# Designing a minibinder against UPF0122 protein DD782_04645

The target was UPF0122 protein DD782_04645, from a Bacillota bacterium.

Target sequence: MLRENTLQQGAGGAQVETDRIVRLGLLYDFYGSLLTEKQRSVVERYCFDDLSLAEISAEEGNSRQAVHDLLQRVEELLENYEARLALIEKYHANQKTISEILASVKHLIELNPPAEIRSEIERLVQNVRLLQEED

Starting minibinder: MILVARFMRKYIERGRERFEKNGLDLEEIAKLIKRLMQLHNLLEKEYREEAEKGEMTEELEELFEEVEKEYEEFLEILIKKYEKLAEEEEEEEE

Backbone model:
């Protein structure tokens, strides 16, 4: 019902914008504390408050080009942090590895091990899941 | 899919905070619903791509199901608020 008047075109444009917001939001999640307050504000309005660049420009009293340039500079700064520190990449790789470990452990449980071994396996699962909960 | 899910969960968390703190108006709720649906479409797309490549583990299936549940729960809250505010605007026109 809410979709009736929206441009629905599944053109790549909506997908590209969504991809940009996801990437920028992830960068902000890992590196946002390294930004100035003005830089954080523009990212939060764009990624989390759902404002277009035109809407942000109107609220700030700035030209749309100025908002565009600021956002682009922040994206470049954040990508440079990721290029040097790779926190997002490491997080992603770790989560994939943890998923594979848990799958293997579940397979071991399916072999109906003796109770002493099962108890150790269950403790291993608990420890691995703690790794999943880290930011 | 892991990264999209992480962002989507954070987006929902912040959206719930905005919802509780600010008393969002109709336009703001509509934008939140629209973006939430766009994120869900992206999550589903990545889920399907990984499943087609044989890259889904049981743990990744559980992650998808958890985010689906969080999405549906928050979307329902937003839709109810939207309908309530729309009714209130009709009453004010009289």
């Amino acid at each position: 019902m809410l979709r009736e008047n929206t441009l629905q075109q599944g053109a790549g444009g909506a997908q590209v914008e969504t991809d940009r917001i996801v990437r920028l939001g992830l960068l902000y999640d890992f590196y946002g504390s390294l930004l100035t307050e003005k830089q954080r504000s523009v990212v939060e309005r764009y990624c989390f408050d759902d404002l277009s660049l035109a809407e942000i420009s109107a609220e700030e009293g700035n030209s749309r080009q100025a908002v565009h340039d600021l956002l682009q500079r922040v994206e470049e700064l954040l990508e440079n942090y990721e290029a040097r520190l790779a926190l997002i990449e490491k997080y992603h790789a770790n989560q994939k590895t943890i998923s594979e470990i848990l799958a293997s452990v579940k397979h071991l449980i399916e072999l109906n091990p003796p109770a002493e071994i099962r108890s150790e396996i269950e403790r291993l699962v608990q420890n691995v899941r703690l790794l999943q909960e880290e930011d | 899919m892991i990264l999209v899910a992480r962002f989507m969960r954070k987006y929902i968390e912040r959206g719930r905070e905005r919802f509780e703190k600010n008393g969002l108006d109709l336009e703001e709720i509509a934008k939140l619903i629209k973006r939430l649906m766009q994120l869900h479409n992206l999550l589903e797309k990545e889920y399907r791509e990984e499943a087609e490549k044989g890259e889904m583990t049981e743990e990744l299936e559980e992650l998808f199901e958890e985010v689906e549940k969080e999405y549906e729960e928050f979307l329902e809250i937003l839709i109810k608020k939207y309908e309530k505010l729309a009714e209130e605007e009709e009453e004010e026109e009289e």

Binding was never measured; every structure and effect described here came from a computer prediction.

1. The binder mutations R6→Q/L42→R were predicted to diminish binding and were discarded. R6, on the binder's first helix, had lain against target L26, F30 and Y91 while forming a salt bridge with D29. Glutamine hydrogen-bonded to Y91 but lost F30 and, being uncharged, the bridge. R42 on the second helix paired with target D19, which apparently did not compensate.

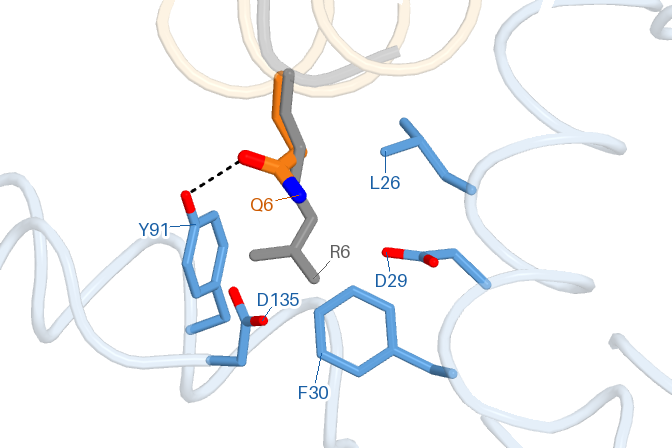
R6→Q beside target L26, D29, F30 and Y91, with the old side chain gray, the new one orange and target residues blue. These views use one predicted model apiece and draw its polar contacts as dashes; a bond that most other predictions lack is treated as absent in the text.

2. With L3→N/I33→F/E59→Q, predicted binding was far weaker, and the starting design stayed. Binder L3 had nestled against target I88, Y91 and H92; the polar asparagine touched L26 and hydrogen-bonded to H92 instead. On the binder's third helix, Q59 gave up salt bridges to target K106 and R129. Position 33 made no lasting contact either way. Lost hydrophobic packing and lost charge could both have contributed.

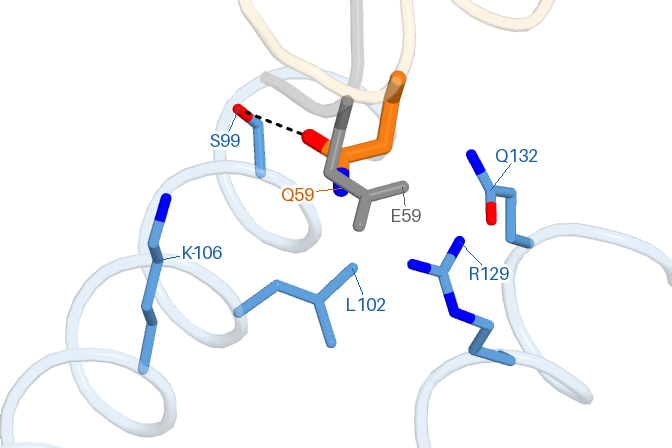
E59→Q with target S99, L102, K106 and R129.

3. Y11→L/K31→S/Q38→Y was predicted to bind much more weakly and was dropped. The variant could not be placed reliably on the target, so its contacts were unknown. Binder Y11 had rested on target F48 and hydrogen-bonded to D50, and binder K31 had paired with target E55. Leucine lacks the hydroxyl and serine the charge for those roles. Binder Q38 had only grazed target T18.

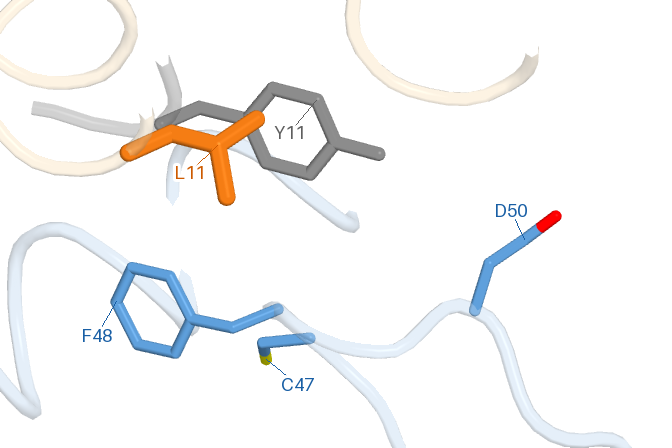
Y11→L with target C47, F48 and D50.

4. F7→L/R14→Y was predicted to diminish binding sharply and was not kept. Again, no dependable binding position emerged. Binder F7 had covered a hydrophobic patch of target I21, V22, G25, L26 and F48, which the smaller leucine might have filled poorly. Tyrosine also removed the charge that had linked binder R14 to target E44, so the cause could not be assigned.

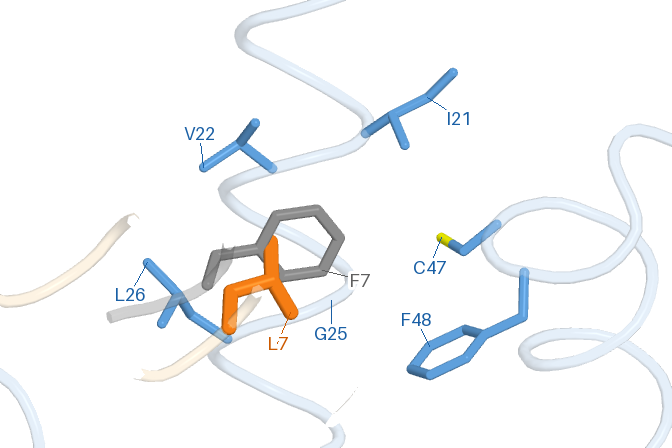
F7→L with target I21, V22, G25, L26 and F48.

5. Predicted binding was far weaker for F7→Q/L39→Q, which was set aside. Its placement was too uncertain to give contacts. Binder L39 had only brushed target T18 and V22, making F7 the likelier cause: burying a polar amide against hydrophobic side chains is usually costly.

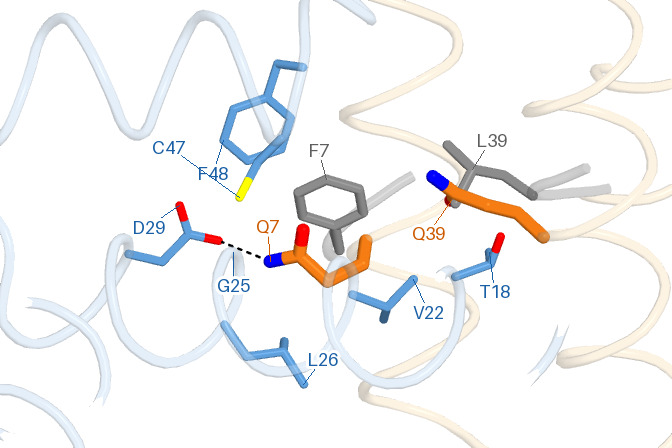
F7→Q/L39→Q with target T18, V22, L26 and F48.

6. The L3→H/R14→Y variant was predicted to bind much more weakly, leaving the starting design in place. Binder H3 touched target L26, I88 and H92 but no longer Y91. Binder Y14 stayed on target F48 and hydrogen-bonded to D49, yet the salt bridge to E44 was gone. Each new ring preserved some packing, but perhaps neither suited its site as well as the original hydrophobic or charged residue.

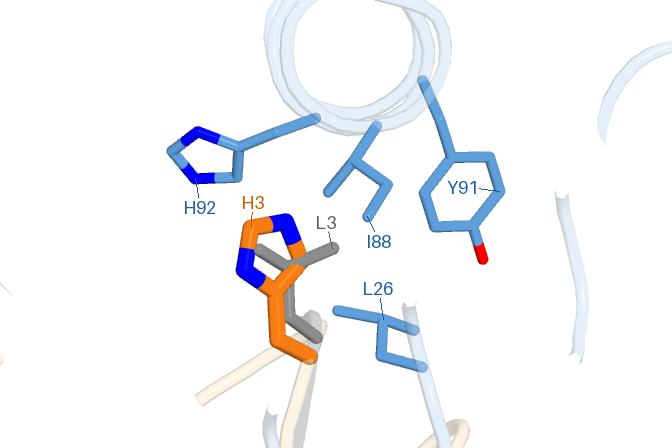
L3→H with target L26, I88, Y91 and H92.

7. M37→I/E59→D was predicted to boost binding and became the best design so far. Binder position 37 had no persistent target contact before or after. The shorter D59 lost the salt bridge to target K106, but kept R129 and L102 and added hydrogen bonds to S99 and Q132. Elsewhere, binder L60 settled against target S99, and binder R14 gained a salt bridge to target D49. Aspartate may have fitted its polar surroundings more closely, although I37 could have helped from within the binder.

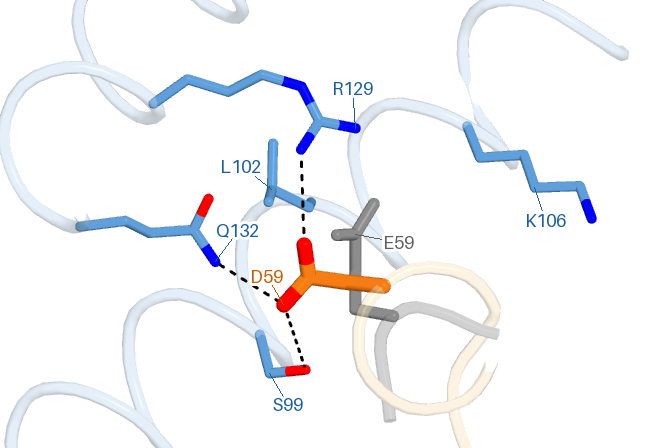
E59→D with target S99, L102, K106, R129 and Q132.

8. Adding F7→L/R35→D to the step 7 design made predicted binding far weaker, and both mutations were rejected. The complex could not be modelled with confidence. Binder R35 had lain against target D50, so aspartate there risked repulsion. This variant also shared the loss of the binder's F7 ring with steps 4 and 5, suggesting that the ring helped seat the helix, though it was never changed alone.

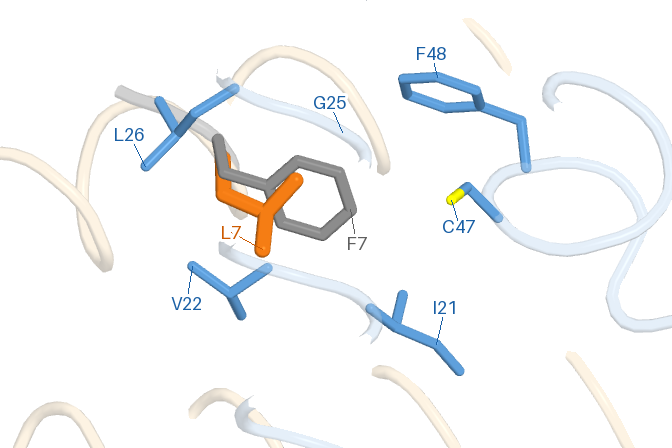
F7→L, with the variant laid onto the earlier design's pose, beside target I21, V22, L26 and F48.

9. Y11→F/R14→N/K31→R was predicted to diminish binding greatly and was not carried forward. Binder F11 kept target F48 but lost D50. Binder N14 replaced salt bridges to target E44 and D49 with hydrogen bonds to D49 and the F48 backbone, while binder R31 still paired with target E55. Binder R18 also lost its bonds to target D50 and the F48 backbone. The polar network around this acidic target loop seemed to have loosened.

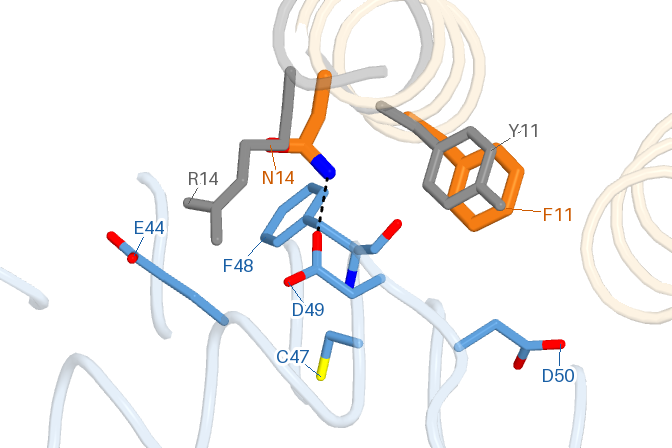
Y11→F/R14→N with target E44, F48, D49 and D50.

10. With R18→H/K45→R, the binder was predicted to bind more weakly, so the step 7 design stood. Binder R18 had bridged to target D49 and D50 and hydrogen-bonded to the F48 backbone. Histidine, shorter and mostly neutral, only skimmed D49. Binder R45 made a hydrogen bond to target Q15, probably too little in exchange.

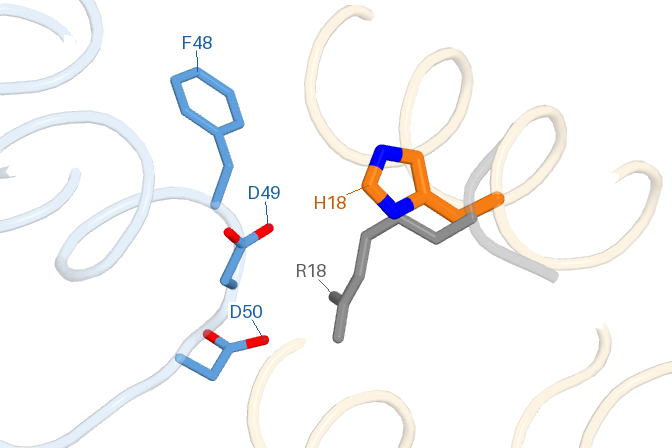
R18→H with target F48, D49 and D50.

11. I2→V/E28→Q/L42→I left predicted binding essentially unchanged and was not adopted. Binder V2 retained target Y91 and Q95 but lost H92 and K96. Position 28 stayed clear of the target, and I42, like leucine, touched it only lightly. Binder R35, Q38 and L39 gained contacts with target T18. Either these offset the loss, or the tip of the first helix tolerated trimming.

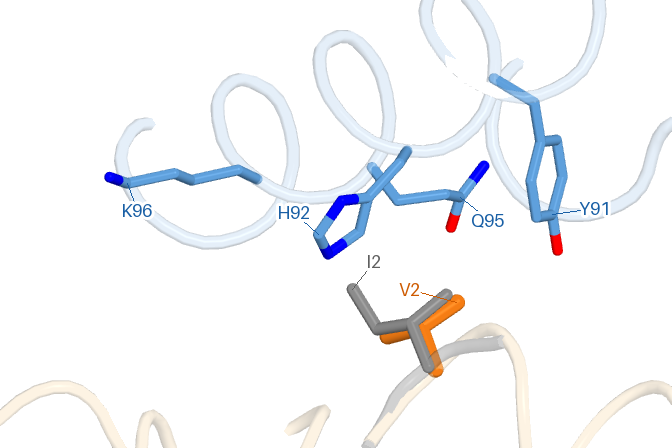
I2→V with target Y91, H92, Q95 and K96.

12. Predicted binding was stronger with K10→R/E76→D/I79→E, and this became the best design so far. Binder R10 made the same salt bridge to target D29 as lysine had, and binder positions 76 and 79 had no regular target contact. The contacts therefore did not explain the gain. Arginine's broader charged group may have held D29 better, or the other mutations may have acted through the binder itself.

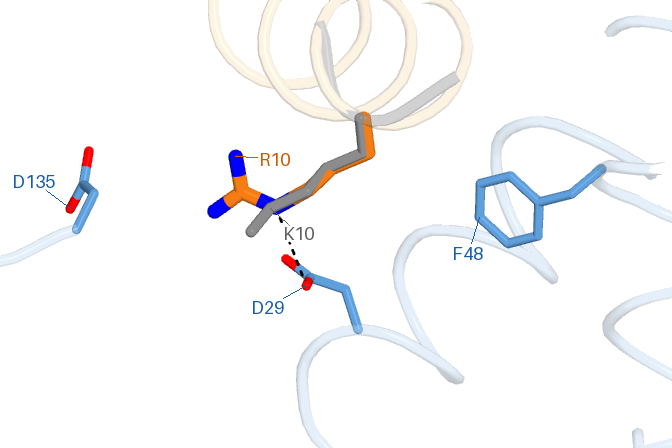
K10→R with target D29, F48 and D135.

13. L3→E/R18→K/E79→R was predicted to bind far more weakly than the step 12 design and was discarded. Binder E3 touched target L26 and hydrogen-bonded to H92 but left I88 and Y91, while binder R6 lost target L26 and Y91. Binder K18 kept its bridge to target D49 but not D50, and position 79 remained off the interface. As in steps 2 and 6, a more polar residue at binder position 3 accompanied a large loss, suggesting that the site favored a hydrophobic one.

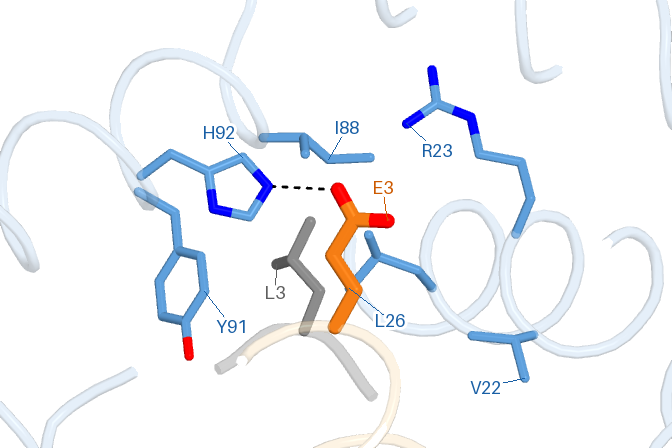
L3→E with target L26, I88, Y91 and H92.

14. Y11→F/L32→M/L60→M was predicted to diminish binding and was dropped. Binder M60 met target S99 as leucine had, and M32 lost only a glancing contact with target D50. Binder F11 again kept target F48 but lost D50, and binder R18 again lost its bonds to D50 and the F48 backbone. This repeat of step 9 suggested that the tyrosine hydroxyl helped organize the neighboring contacts.

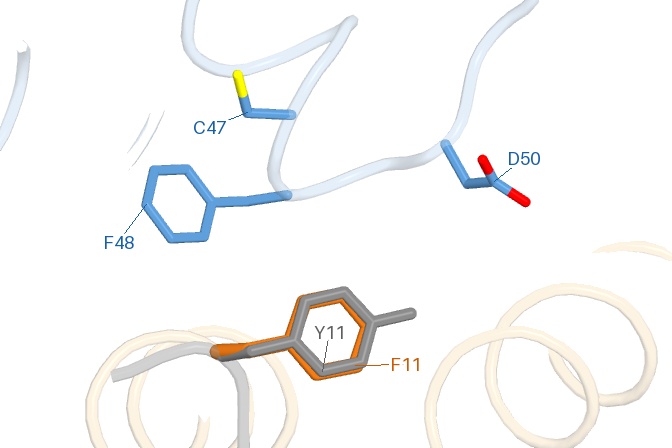
Y11→F with target C47, F48 and D50.

15. R6→K/K31→R gave weaker predicted binding, and the step 12 design remained. Binder R31 kept its target contacts and added a hydrogen bond to the D50 backbone. Binder K6, however, left target L26, D29, F30 and Y91 and barely reached D135, while binder I2 and L3 lost some of their usual packing. Together with step 1, this suggested that position 6 relied on arginine's reach and flat charged tip, beyond charge alone.

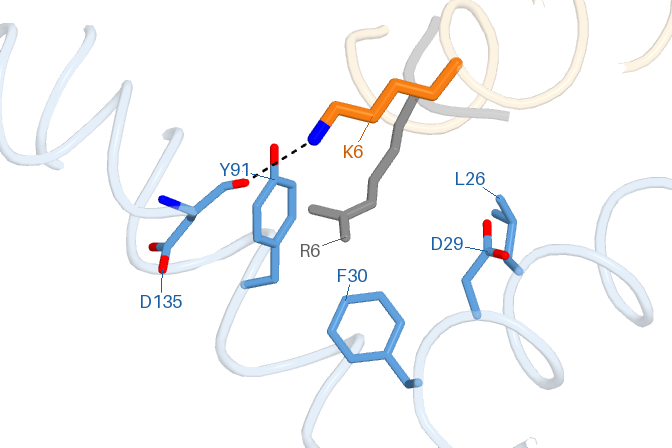
R6→K with target L26, D29, F30, Y91 and D135.

16. The R18→M/T57→Q/D59→E variant was predicted to bind more weakly and was not kept. Uncharged M18 in the binder only brushed target F48 and D49, forfeiting arginine's salt bridges and hydrogen bonds. Q57, in a binder loop, added contact with target E100. Binder E59 bridged to target K106 and R129 but surrendered the hydrogen bonds to S99 and Q132. The loss at position 18 was a plausible cause, though undoing E59→D may also have mattered.

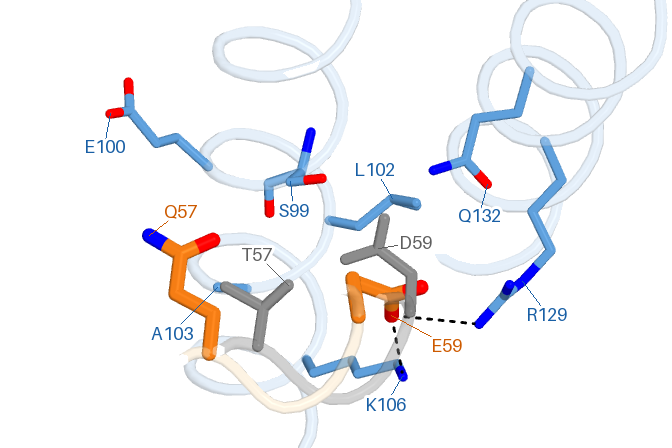
T57→Q/D59→E with target S99, E100, K106, R129 and Q132.

The best design overall was that of step 12, carrying K10→R/M37→I/E59→D/E76→D/I79→E. It was predicted to bind more tightly than the starting design, with a confidently modelled interface.

Final minibinder: MILVARFMRRYIERGRERFEKNGLDLEEIAKLIKRLIQLHNLLEKEYREEAEKGEMTEDLEELFEEVEKEYEEFLDILEKKYEKLAEEEEEEEE

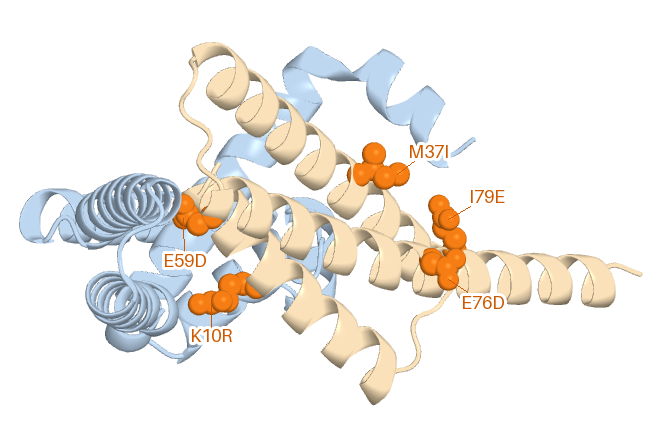
The whole final complex, with the target pale blue, the binder pale orange and side chains that differ from the start as orange spheres.

Because mutations always came in groups, the preferences at individual positions remained inferences. The predictions favored an interface carried mainly by the binder's first helix, with hydrophobic L3 against target I88, Y91 and H92, and aromatic F7 on the patch formed by target I21, V22, G25, L26 and F48. Beside these, they favored long, positively charged binder side chains facing the target's acids: R6 and R10 at D29, R14 at D49, and R18 at D49 and D50. Binder Y11 supplied both a ring for target F48 and a hydroxyl for D50. On the other helices, binder K31 and R35 met target E55 and D50, and a short acid at position 59 hydrogen-bonded to target S99 and Q132.

The predictions argued against polar residues at binder position 3, losing the ring at 7 or the hydroxyl at 11, making 35 acidic, and replacing the arginine at 6, 14 or 18, even with lysine at 6 or 18. Conservative hydrophobic swaps at the edges, positions 2 and 42, appeared to be tolerated.